Client: The target is the flagellar biosynthesis/type III secretory pathway chaperone from Tepidiforma.

Target sequence: MNAAELGRILDLLAEEERLLGTLVTLALEEQRALIASDYPRIEVVSQRMLETVHAIEAREAERVNLVRAIAPGCETLDDLAALADNLGVTGFGETRDRLLERARELREAQEANARLVLAALRLRDRWAAILAGHLSPTYGPAGQTTLQEGSGFVSRSA

Starting minibinder: MNLEGLSREEQVEVLLQALEDSKATLREAVDAQREIYPALKRLFRDLGGDDEADAFNIDFSPAD

In silico complex, binder last:
């Protein structure tokens, strides 16, 4: 193991941090699009997020393979940082801290987006059922249709 | 699409199709999130953050 190989691992980690920052930005953009019901934007952002995570995984795979080849006893970044300090390669601790910050930001945005997406899906199912009933209206005992119930339907979004 | 000039049945069918299109988009968003989750969990574990990796749980099981 030498300083150049450790420098390459650090460069891969820096790329992963940059890509995570991009992914956080996209997740927040998706959150805004979900709130605004901007479905063309949701579609574009979701595709970019997928591309970005694939790019992260590519860097991760290269880094993991390199670490296995040159430092097989290292299971975590902390293990690797300790070895790097002994060889005078600095920056692993700072890069780890930035990566953790990005990962926490992404977790929070993803948790919010998951709740928004699932709520939006449930709402769509409810409206689809209502509208499908309208295509095949049934006469109630008084000849009513569901859509004639007035103000009650105004508040159905709850 | 302009709904004026359509029968009520045609208007409902257009709206039903729009709902199905939006659901497809939302399911794509779920699929992307499902791919992000394991990558992020591995990253937390690699960074020495086992507590954060174990706490990172998102339920992506939408109702069918």
């Amino acid at each position: 193991m030498n300083a150049a190989e450790l420098g390459r691992i650090l460069d891969l980690l820096a790329e992963e941090e940059r890509l995570l920052g991009t992914l956080v930005t996209l997740a927040l953009e998706e959150q805004r699009a979900l709130i605004a019901s901007d479905y063309p934007r949701i579609e574009v952002v979701s595709q970019r997020m997928l591309e970005t995570v694939h790019a992260i995984e590519a860097r991760e795979a290269e880094r993991v393979n390199l670490v296995r080849a040159i430092a097989p006893g290292c299971e975590t970044l902390d293990d690797l940082a300790a070895l790097a300090d002994n060889l005078g390669v600095t920056g692993f601790g700072e890069t780890r801290d930035r990566l953790l910050e990005r990962a926490r930001e992404l977790r929070e945005a993803q948790e919010a987006n998951a709740r928004l997406v699932l709520a939006a899906l449930r709402l769509r199912d409810r409206w689809a059922a209502i509208l499908a009933g309208h295509l095949s209206p049934t006469y109630g005992p008084a000849g009513q249709t569901t859509l004639q119930e007035g103000s009650g339907f105004v508040s159905r979004s709850a | 699409m302009n709904l004026e000039g359509l029968s009520r049945e045609e208007q409902v069918e257009v709206l039903l199709q729009a709902l199905e299109d939006s659901k497809a988009t939302l399911r794509e968003a779920v699929d992307a999130q499902r791919e992000i989750y394991p990558a992020l969990k591995r990253l937390f574990r690699d960074l020495g953050g086992d507590d954060e990796a174990d706490a990172f749980n998102i339920d992506f099981s939408p109702a069918d």

Consultant: All structures and binding outcomes here are computed predictions, not measurements.

Client: The first trial makes replacements L47E and E52D. Binder L47 touches target R96, L99 and L100, while binder E52 salt-bridges target R104. Does the grip change?

Consultant: Yes, the predicted hold weakens, so the start remains the incumbent. E47 turns to target R63 and L77, and D52 has no steady partner. Losing leucine's hydrophobic contacts may be the cost, though neither replacement is isolated.

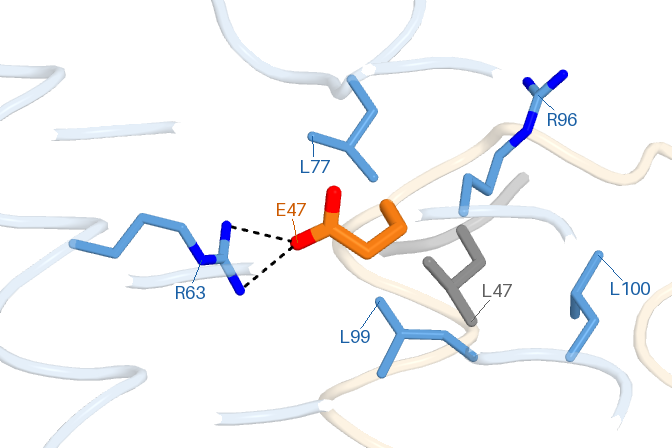
L47E near target R63, L77, R96, L99 and L100, with the old side chain gray, the new orange and target residues blue. The close-ups each come from a single predicted structure, whose polar contacts are dashed; the discussion ignores those that don't recur across predictions.

Client: Binder L16 rests against target A128 and L131. Does L16H reduce binding?

Consultant: No, predicted binding holds, and the incumbent stays. Histidine only grazes L131, but binder L19 picks up that residue, perhaps compensating.

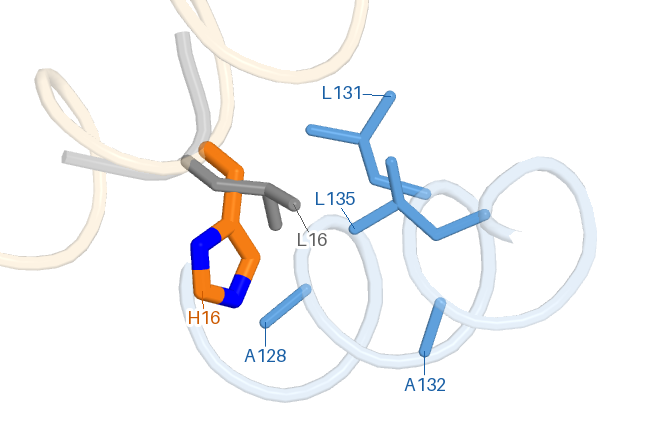
L16H near target A128, L131, A132 and L135.

Client: Should E52T, at the residue bridging to target R104, be avoided?

Consultant: Not necessarily; it is predicted neutral and isn't kept. Threonine merely brushes target L100. The bridge seems dispensable, which points to L47E for the earlier loss.

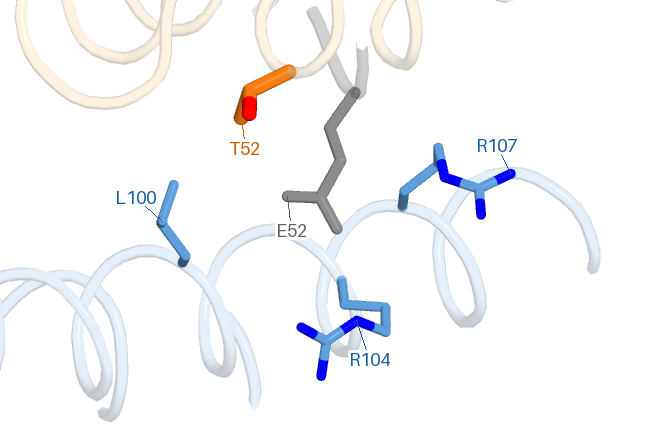
E52T near target L100, R104 and R107.

Client: Binder E35 touches target L50 and hydrogen-bonds to H54; binder I36 meets target L23, M49 and V53. True or false: E35A with I36V strengthens binding.

Consultant: True, predicted binding improves, making this the incumbent. A35 makes only glancing contacts, while V36 keeps L23 and V53 and adds target L106 and Q110. Smaller side chains may seat the helix better, but the credit can't be divided.

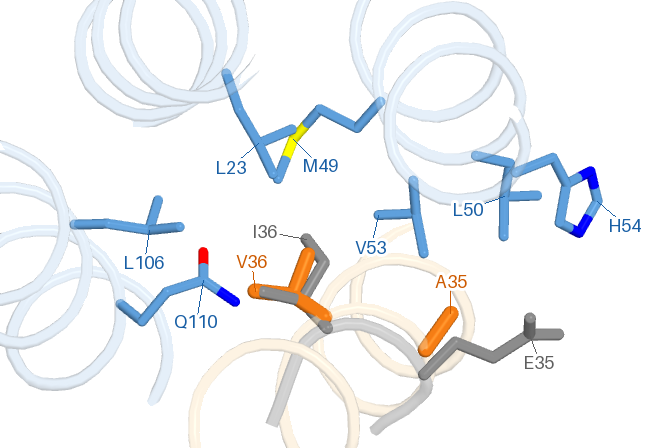
E35A and I36V near target L23, M49, L50, V53, H54, L106 and Q110.

Client: Binder E9 lies against target L135. With E9R, does the hold differ?

Consultant: Not in the prediction, so the incumbent stands. Arginine also touches L135, suggesting that charge matters little here.

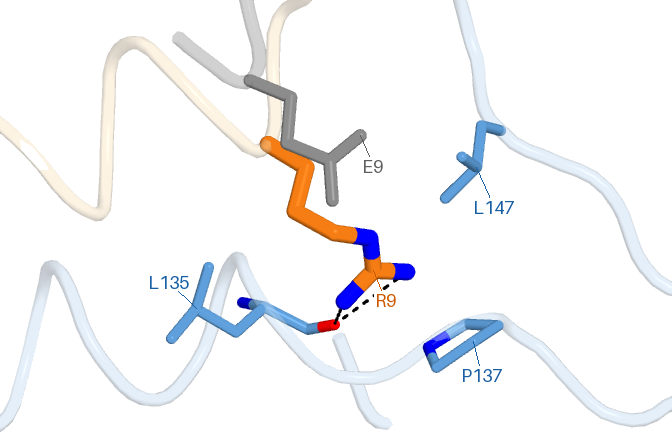
E9R near target L135, P137 and L147.

Client: Binder D46 salt-bridges target R63, sits near E60 and shares a backbone hydrogen bond with L77. Does D46L reduce binding?

Consultant: No, predicted binding increases, and D46L joins the incumbent. Leucine keeps the backbone bond and nestles against target T76 and L77. That packing, plus relief from E60's like charge, probably outweighs the lost bridge.

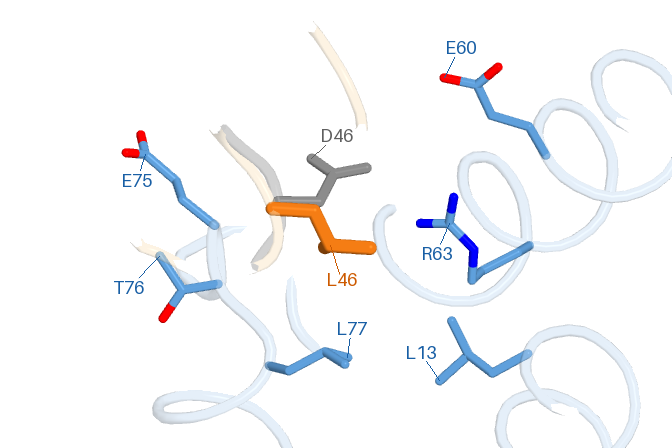
D46L near target E60, R63, T76 and L77.

Client: Binder E28 sits near the like charge of target E43. Should E28K be avoided?

Consultant: Not necessarily; the prediction is neutral, and it isn't adopted here. Lysine salt-bridges E43, but competition from water may leave little net gain.

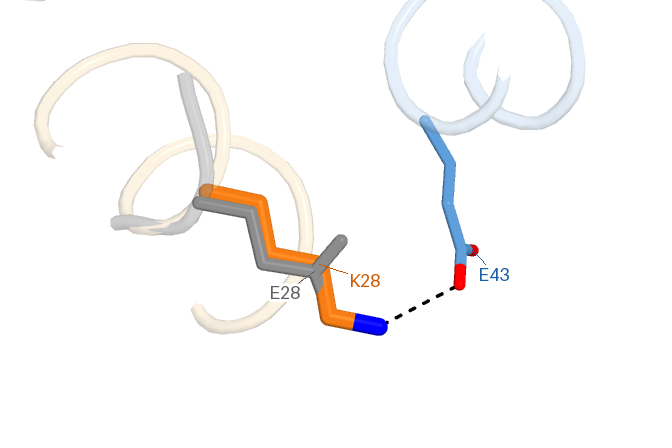
E28K beside target E43.

Client: Next come E13A, S22H, A32V and E52H. On the target, E13 grazes L135, S22 touches Y39 and hydrogen-bonds to R124, A32 meets S46, and E52 bridges R104 and R107. True or false: these strengthen binding.

Consultant: False; predicted binding is essentially unchanged, as is the incumbent. V32 adds target M49 and L50, H22 keeps only Y39, and A13 and H52 lack steady partners. Gains and losses may cancel.

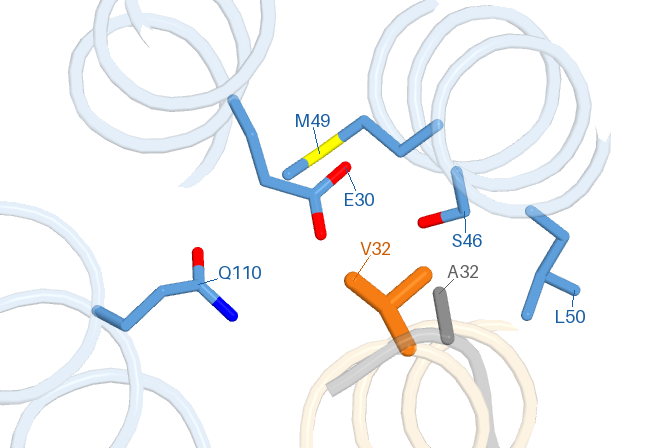
A32V near target S46, M49 and L50.

Client: Binder L19 touches target R124, W127 and A128, and binder E52 bridges target R104 and R107. Do L19E and E52M alter the grip?

Consultant: Not really, by prediction, so neither is kept. M52 has no stable contact. E19 still lies along R124 and W127 and salt-bridges R124, which may offset losing A128.

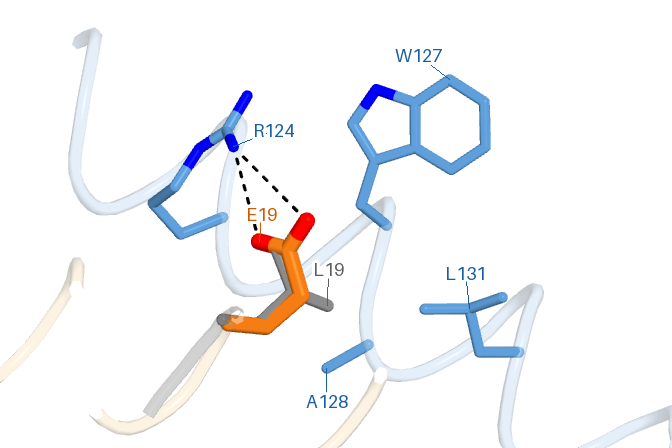
L19E near target R124, W127, A128 and L131.

Client: On the target, L19 touches R124, W127 and A128; S22 meets Y39 and R124; E28 is near E43; and L40 contacts A103, L106 and R107. Do L19I, S22Y, E28H and L40F reduce binding?

Consultant: Yes, predicted binding falls, and the incumbent stays. I19 and F40 keep their partners, H28 hydrogen-bonds to E43, and Y22 loses the bond to R124. Binder F44 loses target R104 and R107, possibly nudged by the bulkier F40, though no cause is isolated.

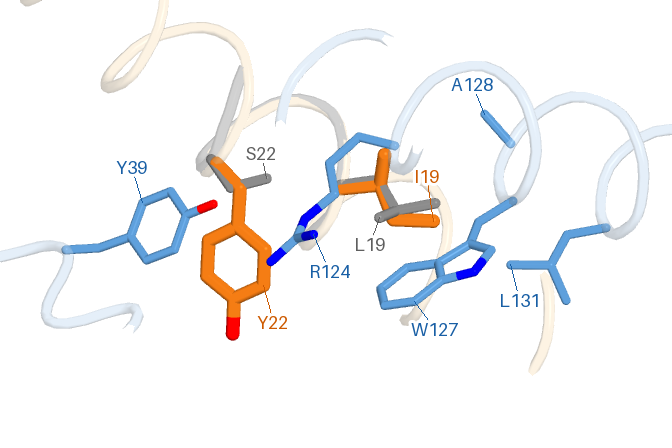
L19I and S22Y near target Y39, R124, W127 and A128.

Client: Should E9R, E28K, L40V and F60Y together be avoided? On the target, E9 touches L135, E28 neighbors E43, L40 meets A103, L106 and R107, and F60 rests on A114.

Consultant: No, they boost predicted binding, and all enter the incumbent. R9 and Y60 keep their partners, K28 bridges E43, and V40 retains only L106. E9R and E28K were each neutral alone, hinting at L40V or F60Y, but the contacts don't explain the gain.

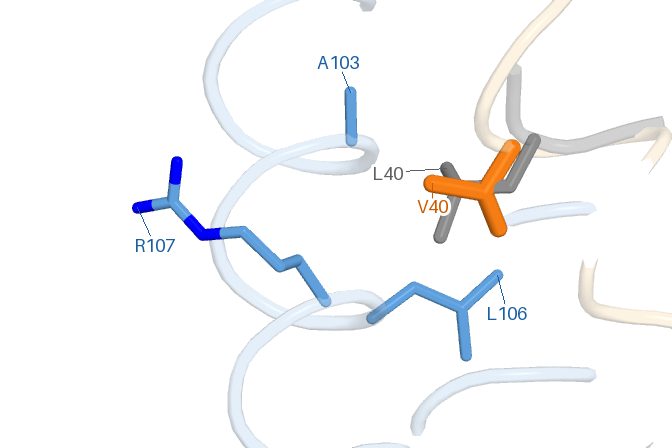
L40V near target A103, L106 and R107.

Client: On the target, L15 touches L131; L16 meets A128, L131 and F153; K23 contacts L121 and R124 and bridges D125; and A32 meets S46 and L50. True or false: L15R, L16I, K23S and A32R strengthen binding.

Consultant: False; predicted binding weakens, so none is kept. R15 only skims L131, I16 trades A128 and F153 for A132, and S23 just hydrogen-bonds to D125. R32 bridges target E43, but thinner hydrophobic packing may outweigh that.

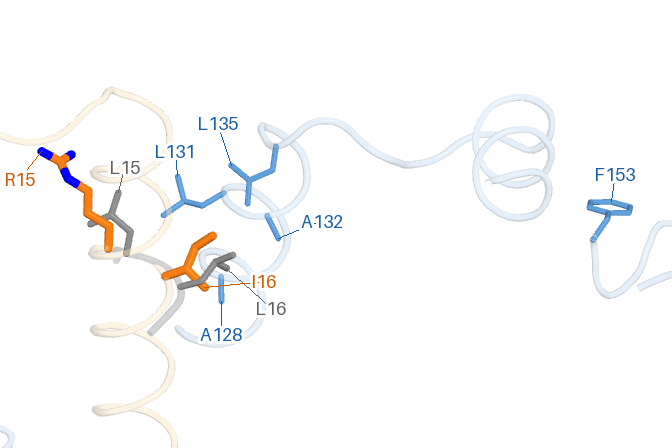
L15R and L16I near target A128, L131, A132 and F153.

Client: Do L19F, Q33R, F44R and E52R change the hold? On the target, L19 touches R124, W127 and A128; Q33 meets Q110, N113 and A114; F44 lies against L100, A103, R104 and R107; and E52 bridges those arginines.

Consultant: Yes, the predicted hold is far weaker and the binder shifts; the incumbent stays. F19 adds target L131 and R33 loses N113, while R44 and R52 find no steady partners. Losing the aromatic ring and placing positive charges near target arginines are plausible causes.

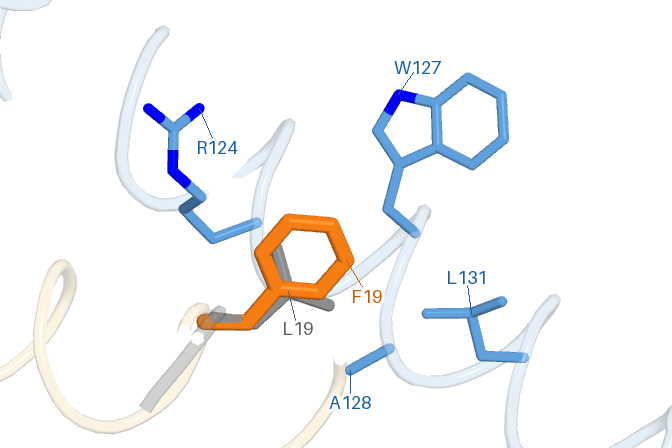
L19F near target R124, W127, A128 and L131.

Client: Binder A29 grazes target E30, I42, S46 and V117; binder L43 touches target L20, L99 and A103. Do A29R and L43T reduce binding?

Consultant: Yes, sharply in the prediction, so both are dropped. R29 salt-bridges E30, but T43 keeps only A103. Arginine may crowd a tight spot, or threonine may underfill a hydrophobic one.

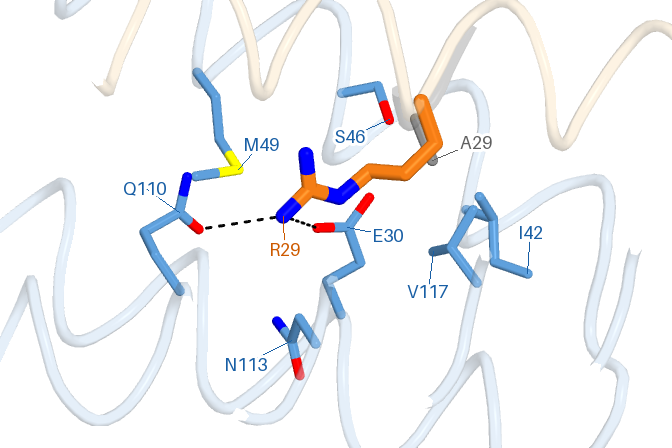
A29R near target E30, I42, S46 and V117.

Client: Binder D31 brushes target L50, and binder A32 meets target S46 and L50. Should D31N with A32L be avoided?

Consultant: Yes, predicted binding drops, leaving the incumbent in place. N31 has no steady partner. L32 adds target M49, yet binder V36 loses target L23, as it did in the trial with A32R. A long side chain here may prop the helix away.

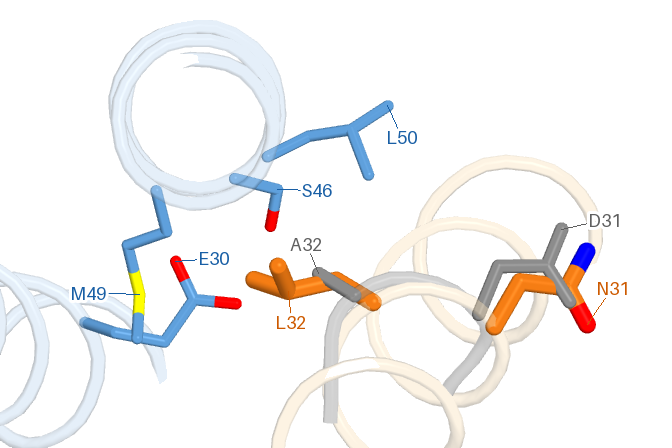
D31N and A32L near target E30, S46, M49 and L50.

Client: Binder F44 lies against target L100, A103, R104 and R107. True or false: F44W strengthens binding.

Consultant: False; predicted binding weakens, and it isn't kept. Tryptophan loses R107, and binder L43 loses target A103, suggesting the larger ring disturbs the fit.

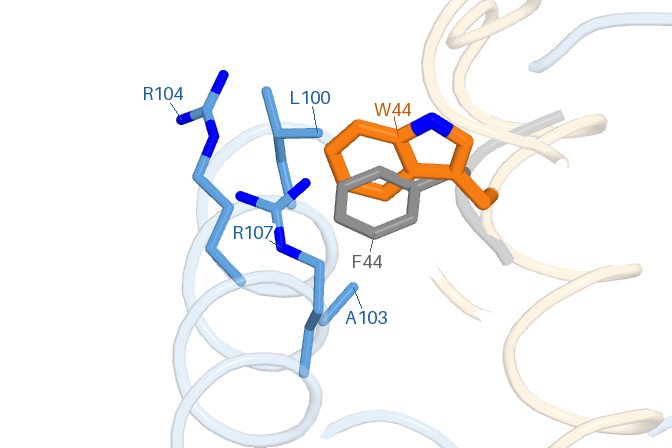
F44W near target L100, A103, R104 and R107.

Client: Which design is best overall?

Consultant: The incumbent carrying E9R, E28K, E35A, I36V, L40V, D46L and F60Y, predicted to bind far better than the start.

Final sequence: MNLEGLSRREQVEVLLQALEDSKATLRKAVDAQRAVYPAVKRLFRLLGGDDEADAFNIDYSPAD

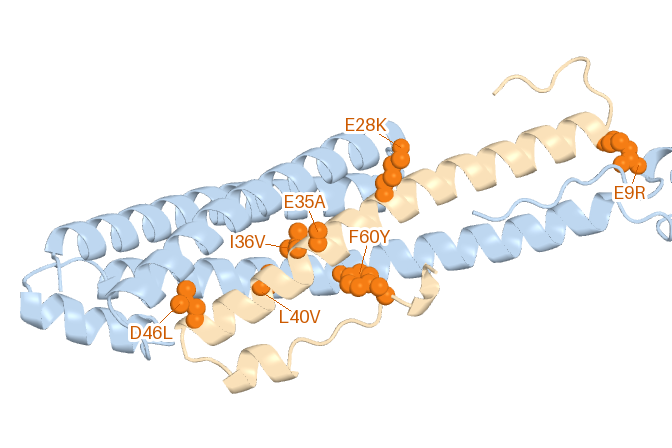
The final complex, with the target pale blue, the binder pale orange and changed side chains as orange spheres.

Client: What does this target want from a binder?

Consultant: The predictions favor a long helix with well-fitted hydrophobic side chains. Binder L43, F44 and L47 cover the target patch around L99, L100 and A103, with leucine preferred to aspartate at binder position 46. Binder L19 and L26, the latter never varied, line the target helix from V117 to A128. In the middle, the predictions favor small residues at binder positions 29, 32 and 35 and valines at 36 and 40, though that evidence comes from combined replacements.

Binder positions 9, 16, 28 and 52 tolerate some change, and an added salt bridge alone brings no clear predicted gain. The predictions argue against tryptophan at binder position 44 and, less certainly, against bulk at 29, 32 or 40 and polar or charged residues at 43, 44 or 47.